# Reading a nanobody's interface with a peptidylprolyl isomerase

How can a binder fill a greasy pocket while also satisfying the polar groups around it? That is the problem posed by this peptidylprolyl isomerase from Protostomia, where aromatic and aliphatic side chains lie beside charged residues and exposed backbone. The binder is a 125-residue nanobody whose third binding loop, CDR3, reaches into the pocket while CDR1 and CDR2 meet the rim. All structures and outcomes here are computed, with no measured affinity behind them.

Target sequence: MGVTIEELSPGDGRTFPKKGQLVVVHYTGTLDNGDVFDSSRDRGVPFKFHLGKGEVIKGWEEGIAKMSVGQRARLTCSPDYAYGNRGHPGVIPPKATLRFDVELLRLE

Starting nanobody: EVQLQASGGGFVQPGGSLRLSCAASGYTIRSFAMGWFRQAPGKEREFVSAINSGREVSTYYADSVKGRFTISRDNSKNTVYLQMNSLRAEDTATYYCAPLIVALRDSYRGSEDYWGQGTQVTVSS

Computed backbone of the complex, before any changes:
């Protein structure tokens, strides 16, 4: 299990996030039943995080690191790469697989 | 853009109760986990409570409010509520609601892009 990456649109194939860089993405997150639980696109503001600093779930740490700038991909994160058996109380149920439609906009 | 406005704040004595509302306009919150946050003067904004979007309701509370505050939602009114009982001086803050960012490891962070003016809660004798 872990994270799988399904390319939706190619990136530049050259510029990949490095540990410590500020990564800027748009994303839409869904459960297995297709229900949206979050979307930066709906909020209208890209989401930023530092790669390799433990800020985001493991599926993002590993999956987004394999994306090049401009790439859009669907990440499927098994529970152990997301919130595990306990889930994220009040947010994500236990043992949930999470799918993210992620677009890597830029590195800062 | 989503516009989230918290209301229902006021002045209350210690031990009192208030019910806050958070109504969304221009957007439907039905599919999103929602959170309440608060910020006292000179302090960082802190997490208060979360409620999921699923059919099986799941809620979570910061330790400082557990047992005293109750979060709920009414999707037909596109609104989230915070019932605050047994209020203390330490609960004095501006209260905000926001959709939760769901990619963070082990933390509760709201999207700051939708925070309005908030609603002031002042607990004082």
């Amino acid at each position: 299990m872990g994270v799988t990456i399904e390319e939706l649109s190619p990136g530049d194939g050259r510029t990949f996030p490095k540990k410590g860089q500020l990564v800027v993405v748009h994303y839409t997150g869904t459960l297995d039943n297709g229900d949206v639980f979050d979307s930066s696109r709906d909020r209208g503001v890209p989401f930023k995080f530092h790669l390799g600093k433990g800020e985001v779930i493991k599926g993002w740490e590993e999956g987004i690191a394999k994306m090049s700038v401009g790439q859009r991909a669907r990440l499927t994160c098994s529970p152990d790469y997301a919130y595990g058996n306990r889930g994220h109380p009040g947010v994500i149920p236990p043992k949930a697989t999470l799918r993210f439609d992620v677009e890597l906009l830029r590195l800062e | 853009e989503v516009q989230l406005q918290a209301s229902g704040g006021g002045f209350v004595q210690p031990g009192g109760s208030l019910r806050l509302s958070c109504a969304a306009s221009g957007y439907t919150i039905r599919s999103f986990a929602m959170g309440w946050f608060r910020q006292a003067p000179g302090k960082e904004r802190e997490f208060v409570s979360a409620i999921n979007s699923g059919r099986e309701v799941s809620t979570y509370y910061a330790d400082s409010v557990k047992g005293r505050f109750t979060i709920s939602r009414d999707n037909s009114k596109n609104t989230v509520y915070l019932q605050m009982n047994s209020l203390r001086a330490e609960d004095t803050a501006t209260y905000y609601c926001a959709p939760l960012i769901v990619a963070l490891r082990d933390s509760y962070r709201g999207s700051e892009d939708y925070w309005g003016q908030g609603t002031q809660v002042t607990v004082s004798s």

Residues are numbered sequentially along each chain, not by an antibody scheme, and belong to the binder unless marked as the target's. Each step modifies the incumbent, the best design so far, and is compared with it.

## 1. What comes of phenylalanine in place of Asn52, aspartate in place of Pro99 and glutamine in place of Ser107?

Result: Predicted affinity is far lower, and the starting design stays. Originally, Asn52 and Ser107 hydrogen-bond to target Gly90 and His88, while Pro99 only grazes target Arg43. The variant cannot be placed with confidence, so its contacts offer no explanation.

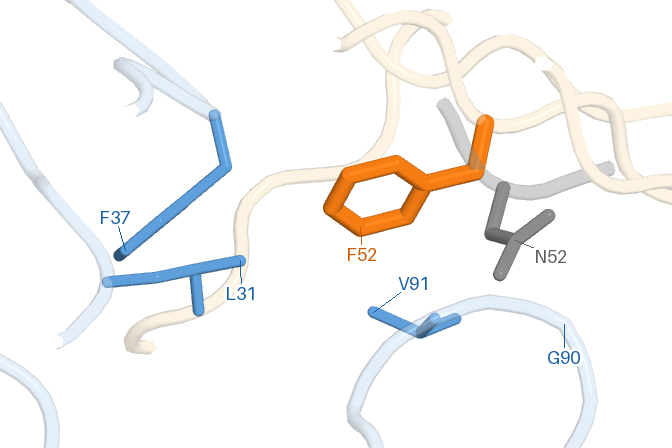
Phenylalanine in place of Asn52 near target Phe37, Gly90 and Val91, with the old side chain gray, the new one orange and target residues blue. In every panel, a dashed line is a polar contact in that particular model; only those that persist from model to model count as bonds in the text.

## 2. How does the binder fare with asparagine in place of Ile101 and isoleucine in place of Ser107?

Result: The pair is predicted to be strongly deleterious and is dropped. Ile101 normally rests on target Phe47, an aromatic surface that a polar amide may suit poorly. With no reliable model of the complex, that remains a guess.

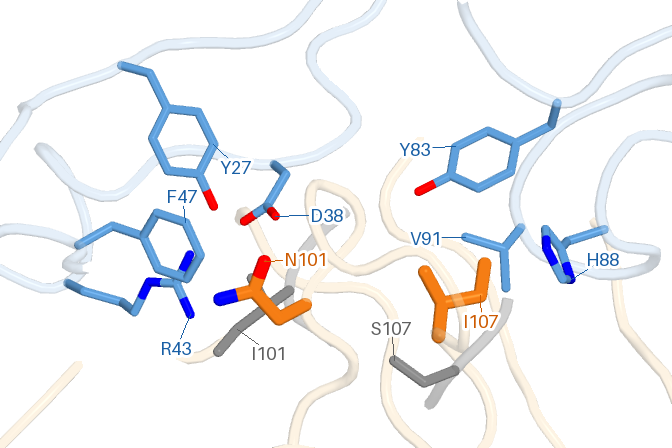
Asparagine at 101 and isoleucine at 107, with target Phe47, Tyr83 and His88.

## 3. What about tyrosine in place of Phe32, asparagine in place of Asp106 and leucine in place of Tyr108?

Result: These substitutions are predicted to destabilize the complex greatly and are discarded. Tyr32 gains hydrogen bonds to the backbone of target Ser39 and Arg43, and position 106 remains peripheral. Leu108, however, keeps only target His88, losing tyrosine's packing on target Pro89 and Val91 and its hydrogen bond. Asn52 and Val102 also leave target Val91, so weaker coverage of that loop may outweigh the gains.

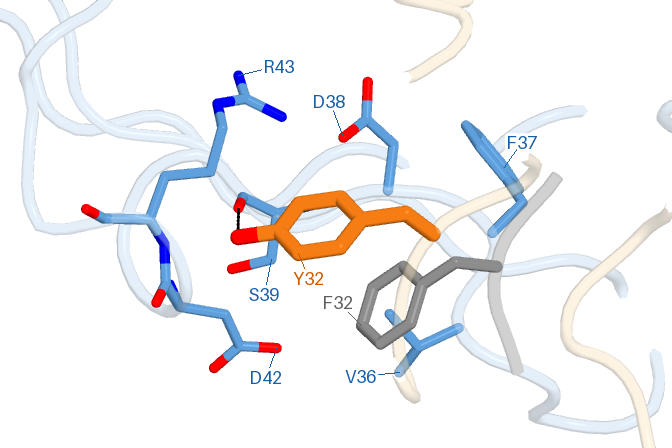
Tyrosine in place of Phe32, beside target Asp38, Ser39, Asp42 and Arg43.

## 4. What follows from proline in place of Val102, arginine in place of Leu104 and phenylalanine in place of Tyr114?

Result: Predicted affinity is higher, and this design becomes the incumbent. Pro102 preserves valine's packing on target Phe37, Asp38, Val91 and Ile92, while its backbone hydrogen bond moves from target Asp38 to Tyr83. Arg104 lies on target Phe47 as leucine did, and Phe114 stays against target Arg43 without tyrosine's hydrogen bond. Proline may stiffen the loop and suit an enzyme that handles prolines, but its share is not isolated.

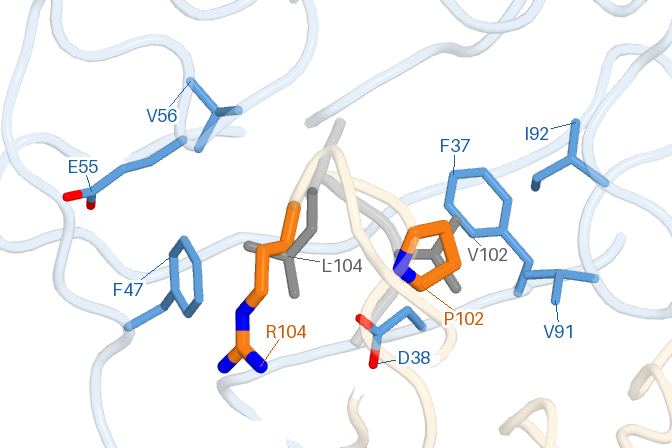
Proline at 102 and arginine at 104, with target Phe37, Phe47, Val91 and Ile92.

## 5. What happens with phenylalanine in place of Ile101, glutamate in place of Arg105 and isoleucine in place of Tyr108?

Result: The trio is predicted to be highly deleterious, and the incumbent stands. The replaced residues touch target Phe47, Glu55 and His88 respectively. Glutamate might be repelled by target Glu55, but the variant's position is too uncertain to tell.

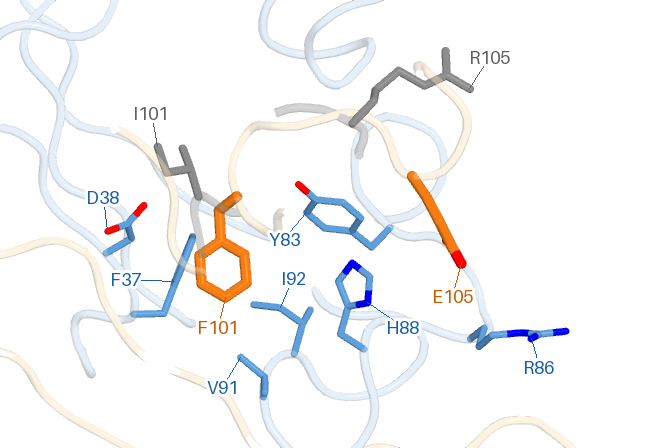
Phenylalanine at 101 and glutamate at 105, shown with target Phe37, Tyr83 and His88.

## 6. What is the effect of isoleucine in place of Leu100 and valine in place of Ala103?

Result: The change is predicted to be neutral and is not carried forward. Ile100 settles on target Val91, which leucine only brushed. Val103 keeps alanine's backbone bond to target Ile57 and its packing on target Trp60 and Phe100, and adds target Phe47. The pocket seems to accept this extra bulk without rewarding it.

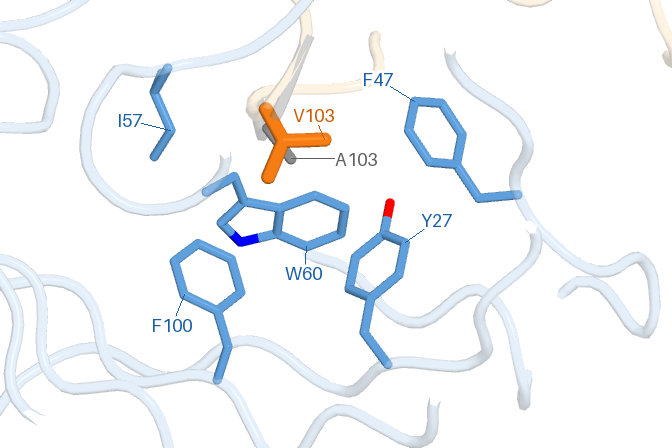
Valine in place of Ala103, among target Phe47, Ile57, Trp60 and Phe100.

## 7. What do serine in place of Ala50, histidine in place of Arg55 and leucine in place of Ser107 do?

Result: Predicted affinity is much lower, so none is kept. Ser50 loosens alanine's contact with target Gly90. His55 reduces a salt bridge with target Asp35 to a hydrogen bond and misses the backbone of target Asn33. Leu107 trades a hydrogen bond with target His88 for packing on target Tyr83, His88 and Val91, which apparently cannot repay the polar losses.

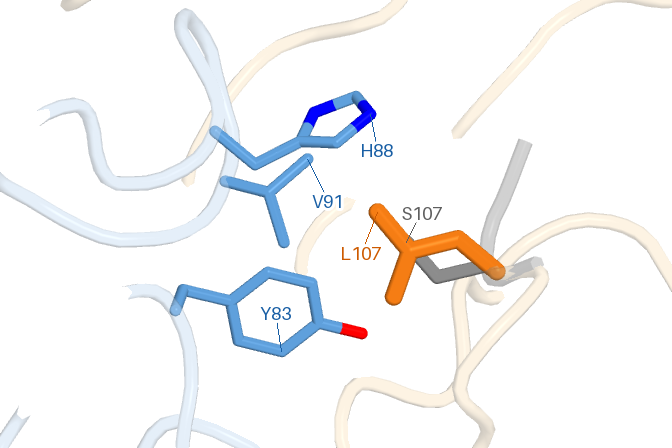
Leucine in place of Ser107, with target Tyr83, His88 and Val91.

## 8. How about asparagine in place of Ser31, leucine in place of Gly54 and leucine in place of Ile101?

Result: The set is predicted to stabilize the complex and gives a new incumbent. Asn31 retains serine's contacts and adds a hydrogen bond to target Asp42. Where glycine has no side chain to offer, Leu54 covers a largely hydrophobic patch of target Leu31, Asp35, Phe37 and Pro93. Leu101 keeps isoleucine's partners, so the other two substitutions are the likelier contributors.

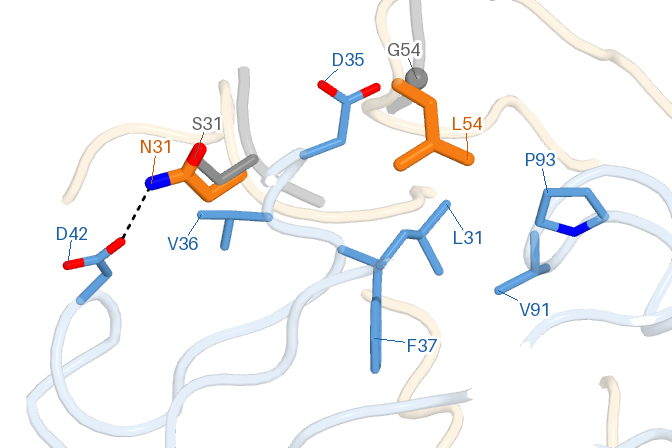
Asparagine at 31 and leucine at 54, with target Leu31, Phe37, Asp42 and Pro93.

## 9. What results from glutamine in place of Asn31 and threonine in place of Ala33?

Result: Predicted affinity is lower, and both are set aside. Gln31 still touches target Val36 but loses the hydrogen bonds to target Asp38 and Asp42, and Ser53 loses its bond to target Val36. Thr33 meets target Val91 as alanine did. Either larger side chain could be nudging the loops out of register.

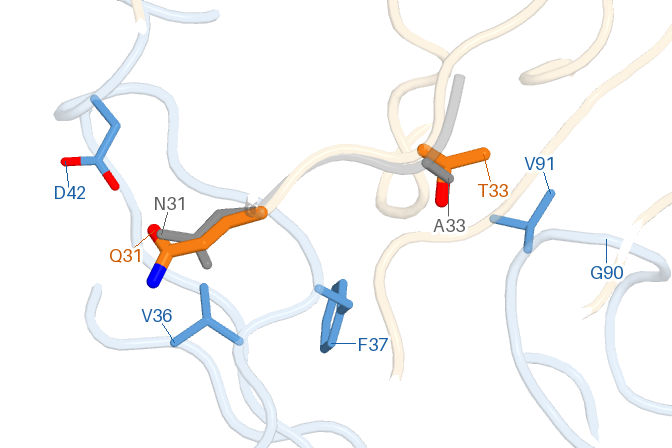
Glutamine at 31 and threonine at 33, near target Val36, Asp42 and Val91.

## 10. What comes of isoleucine in place of Pro102, proline in place of Ala103 and methionine in place of Tyr108?

Result: This combination is predicted to be deleterious and goes no further. Ile102 adds packing on target Tyr83 and a backbone bond to target Asp38, and Pro103 reaches target Tyr27 and Phe47. Yet Met108 loses the hydrogen bond to target Pro89, and Leu54 slips off target Pro93. Those losses, or altered loop stiffness, may offset the fuller pocket.

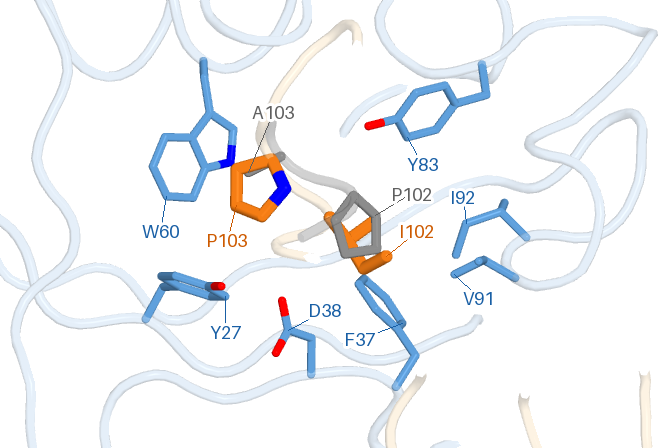
Isoleucine at 102 and proline at 103, with target Tyr27, Phe37, Trp60 and Tyr83.

## 11. How does the binder fare with histidine in place of Asn31, leucine in place of Ala103 and serine in place of Arg105?

Result: Together they are predicted to destabilize the complex severely, leaving the incumbent in place. His31 reproduces asparagine's contacts, and Leu103 touches more of the pocket, including target Tyr27 and Phe100. Ser105 keeps the hydrogen bonds but loses arginine's packing along target Gly54, Glu55 and Val56. That loss or crowding at 103 could be responsible.

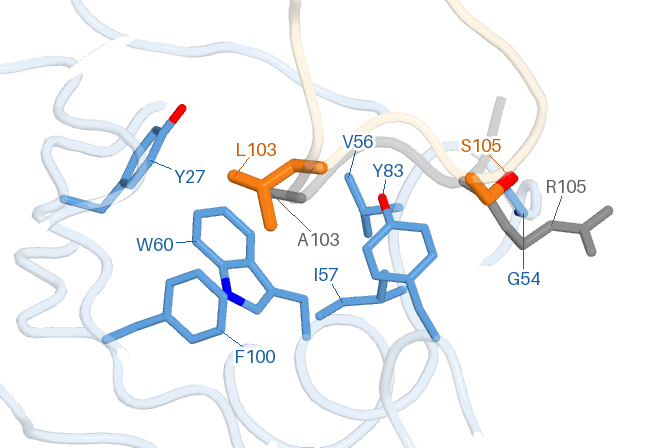
Leucine at 103 and serine at 105, with target Gly54, Val56, Trp60 and Phe100.

## 12. What about methionine in place of Ser53 and phenylalanine in place of Arg104?

Result: Predicted affinity is far lower, and the pair is dropped. Phe104 extends arginine's packing from target Phe47 to Glu55 and Val56. Met53 loses serine's hydrogen bond to the backbone of target Val36 and finds no lasting partner, while Asn31 loses both its hydrogen bonds. Disruption of this polar network is a plausible cause.

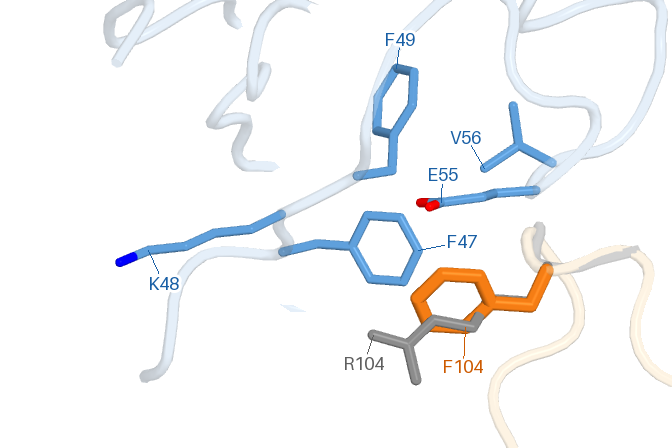
Phenylalanine in place of Arg104, beside target Phe47, Glu55 and Val56.

## 13. What happens with valine in place of Ala33 and proline in place of Leu100?

Result: The substitutions are predicted to be strongly deleterious and are not retained. Both original residues lean on target Val91. Valine might crowd that spot, or proline distort CDR3, but no trustworthy arrangement emerges to support either idea.

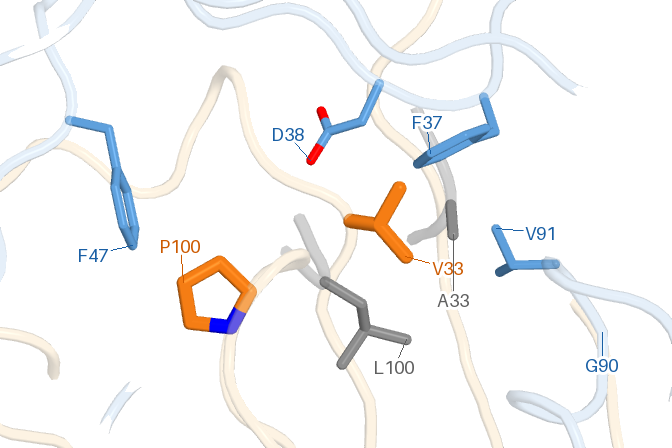
Valine at 33 and proline at 100, with target Phe37, Gly90 and Val91.

## 14. What follows from threonine in place of Asn31, aspartate in place of Leu54 and tyrosine in place of Arg55?

Result: Predicted affinity is much lower, so the incumbent remains. The original residues supply a hydrogen bond to target Asp42, hydrophobic cover and a salt bridge with target Asp35. Swapping a positive charge for a nearby negative one could repel target Asp35, though the modelled placement is too doubtful to show it.

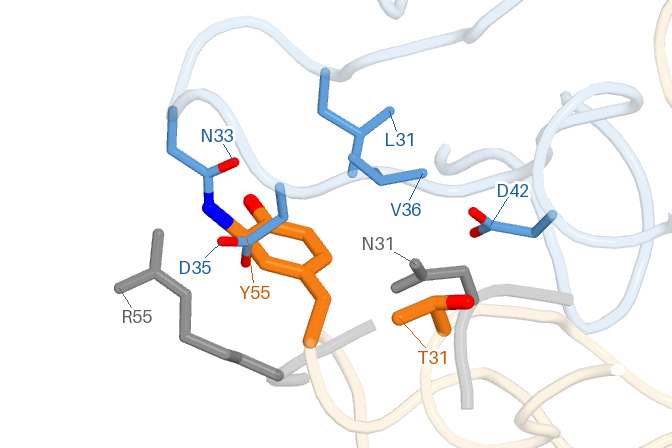
Tyrosine at 55 and threonine at 31, with target Asn33, Asp35 and Asp42.

## 15. What is the effect of tryptophan in place of Gly26 and asparagine in place of Phe32?

Result: The pair is predicted to be beneficial and takes over as the incumbent. Trp26 lies against target Arg43, where glycine made no steady contact; aromatic rings often pair well with arginine. Asn32 exchanges phenylalanine's broad packing for a hydrogen bond to target Asp38, and binder Tyr27 gains contact with target Asp42. An amide may suit this charged rim, although the two effects cannot be separated.

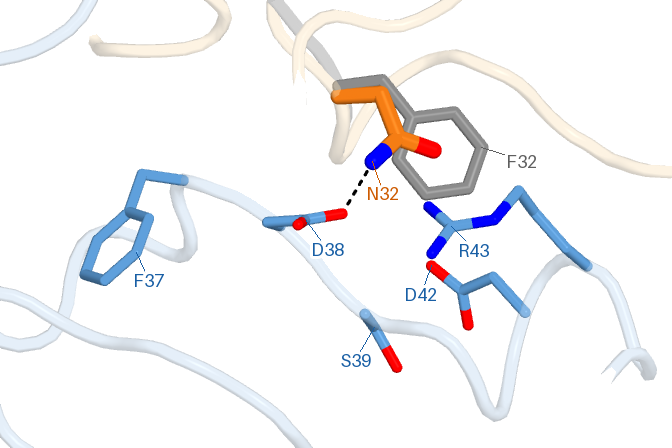
Asparagine in place of Phe32, near target Asp38, Asp42 and Arg43.

## 16. What do isoleucine in place of Thr28 and isoleucine in place of Leu100 do?

Result: They are predicted to destabilize the complex and are discarded. Ile100 keeps leucine's contact with target Val91. Position 28, formerly marginal, now presses on target Arg43, while binder Trp26 and Tyr27 leave that residue and Asn32 loses its hydrogen bond. Since Ile100 appears in the neutral step 6, Ile28 is the stronger suspect.

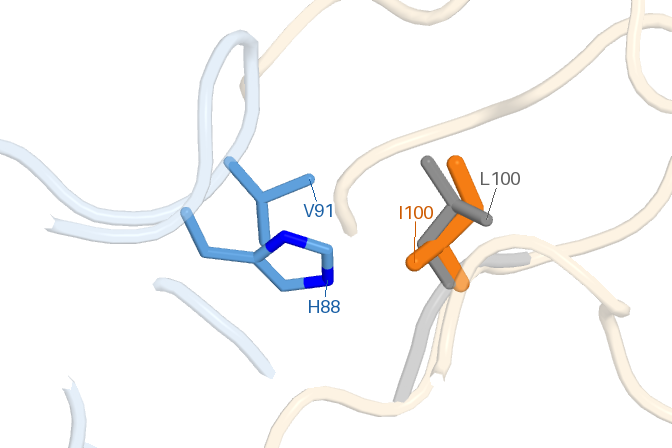
Isoleucine in place of Leu100, with target His88 and Val91.

## 17. How about methionine in place of Ala33 and asparagine in place of Ser107?

Result: Predicted affinity is far lower, and neither is adopted. Asn107 preserves the hydrogen bond to target His88 and adds packing there. Met33 reaches beyond target Val91 to Phe37, but Asn52 and Leu100 both lose target Val91, suggesting that the longer side chain displaces its neighbours.

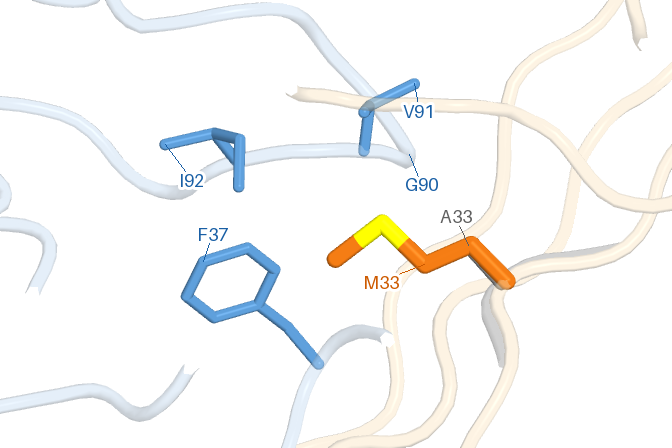
Methionine in place of Ala33, with target Phe37, Val91 and Ile92.

## 18. What results from aspartate in place of Trp26, tyrosine in place of Asn32 and tyrosine in place of Ser107?

Result: The set is predicted to be deleterious, and the incumbent holds. Asp26 gives up target Arg43, and Tyr107 gives up target His88. Tyr32 replaces its predecessor's bond to target Asp38 with packing and a bond to target Asp42, while Asn31 loses its own contacts along this stretch. The ring may be competing with Asn31 for space.

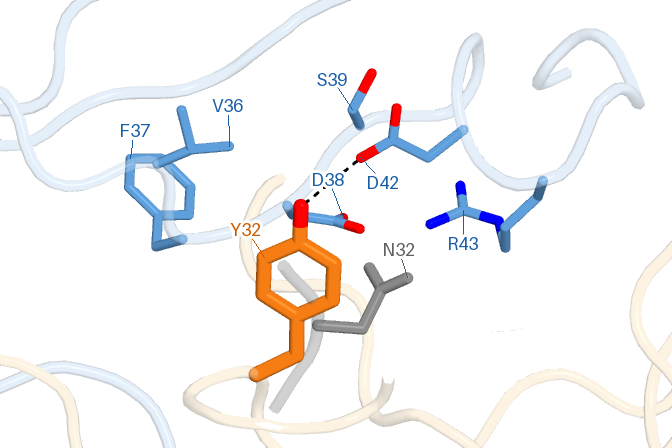
Tyrosine in place of Asn32, beside target Val36, Phe37, Asp38 and Asp42.

## 19. What comes of valine in place of Asn52, valine in place of Ala103 and isoleucine in place of Tyr108?

Result: The trio is predicted to destabilize the complex greatly and is dropped. Val52 loses the backbone bond to target Gly90, Ile108 leaves target His88 and Pro89, and Asn31 loses its rim contacts. Val103 broadens the pocket contacts, as in the neutral step 6, which points to positions 52 and 108 as likelier causes.

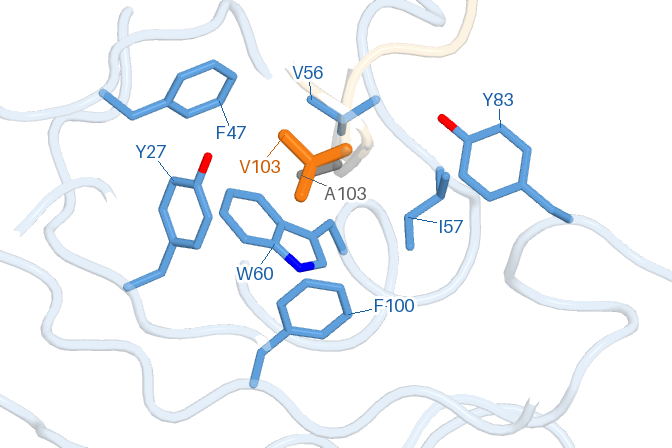
Valine in place of Ala103, with target Tyr27, Phe47, Trp60 and Phe100.

## Which design comes out ahead?

The best design is that of step 15, which also carries the substitutions of steps 4 and 8. Its predicted affinity is far higher than the starting nanobody's, and its interface is modelled with confidence.

Final nanobody: EVQLQASGGGFVQPGGSLRLSCAASWYTIRNNAMGWFRQAPGKEREFVSAINSLREVSTYYADSVKGRFTISRDNSKNTVYLQMNSLRAEDTATYYCAPLLPARRDSYRGSEDFWGQGTQVTVSS

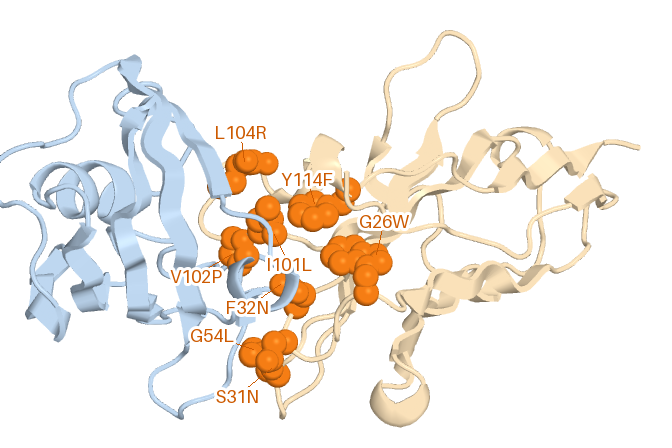
The final complex, with the target pale blue, the binder pale orange and side chains that differ from the start as orange spheres.

## What does this target want from a binder?

In the pocket, the predictions favor a compact, nonpolar stretch of CDR3: Leu101 on target Phe47, Pro102 against target Phe37, Val91 and Ile92, and Ala103 by target Trp60. Backbone hydrogen bonds to target Glu55, Ile57 and Tyr83 hold the loop, and the long side chains of Arg104 and Arg105 pack alongside.

At the rim, they favor short polar residues: Asn31 and Asn32 for target Asp42 and Asp38, Ser53 for the backbone of target Val36, and Ser107 for target His88. Arg55 complements target Asp35, Leu54 covers the adjoining hydrophobic patch, and aromatic residues at 26, 27 and 114 surround target Arg43. Asn52, a small Ala33 and the aromatic Tyr108 hold the target's loop from His88 to Val91.

The predictions discourage enlarging positions 33 or 107, replacing Tyr108 with an aliphatic residue, removing the arginines at 55 and 105, or adding bulk at the cost of rim hydrogen bonds. Extra pocket contact at 103 brings no predicted gain in any combination tried. Because every step changes several residues, these preferences are inferred from combinations.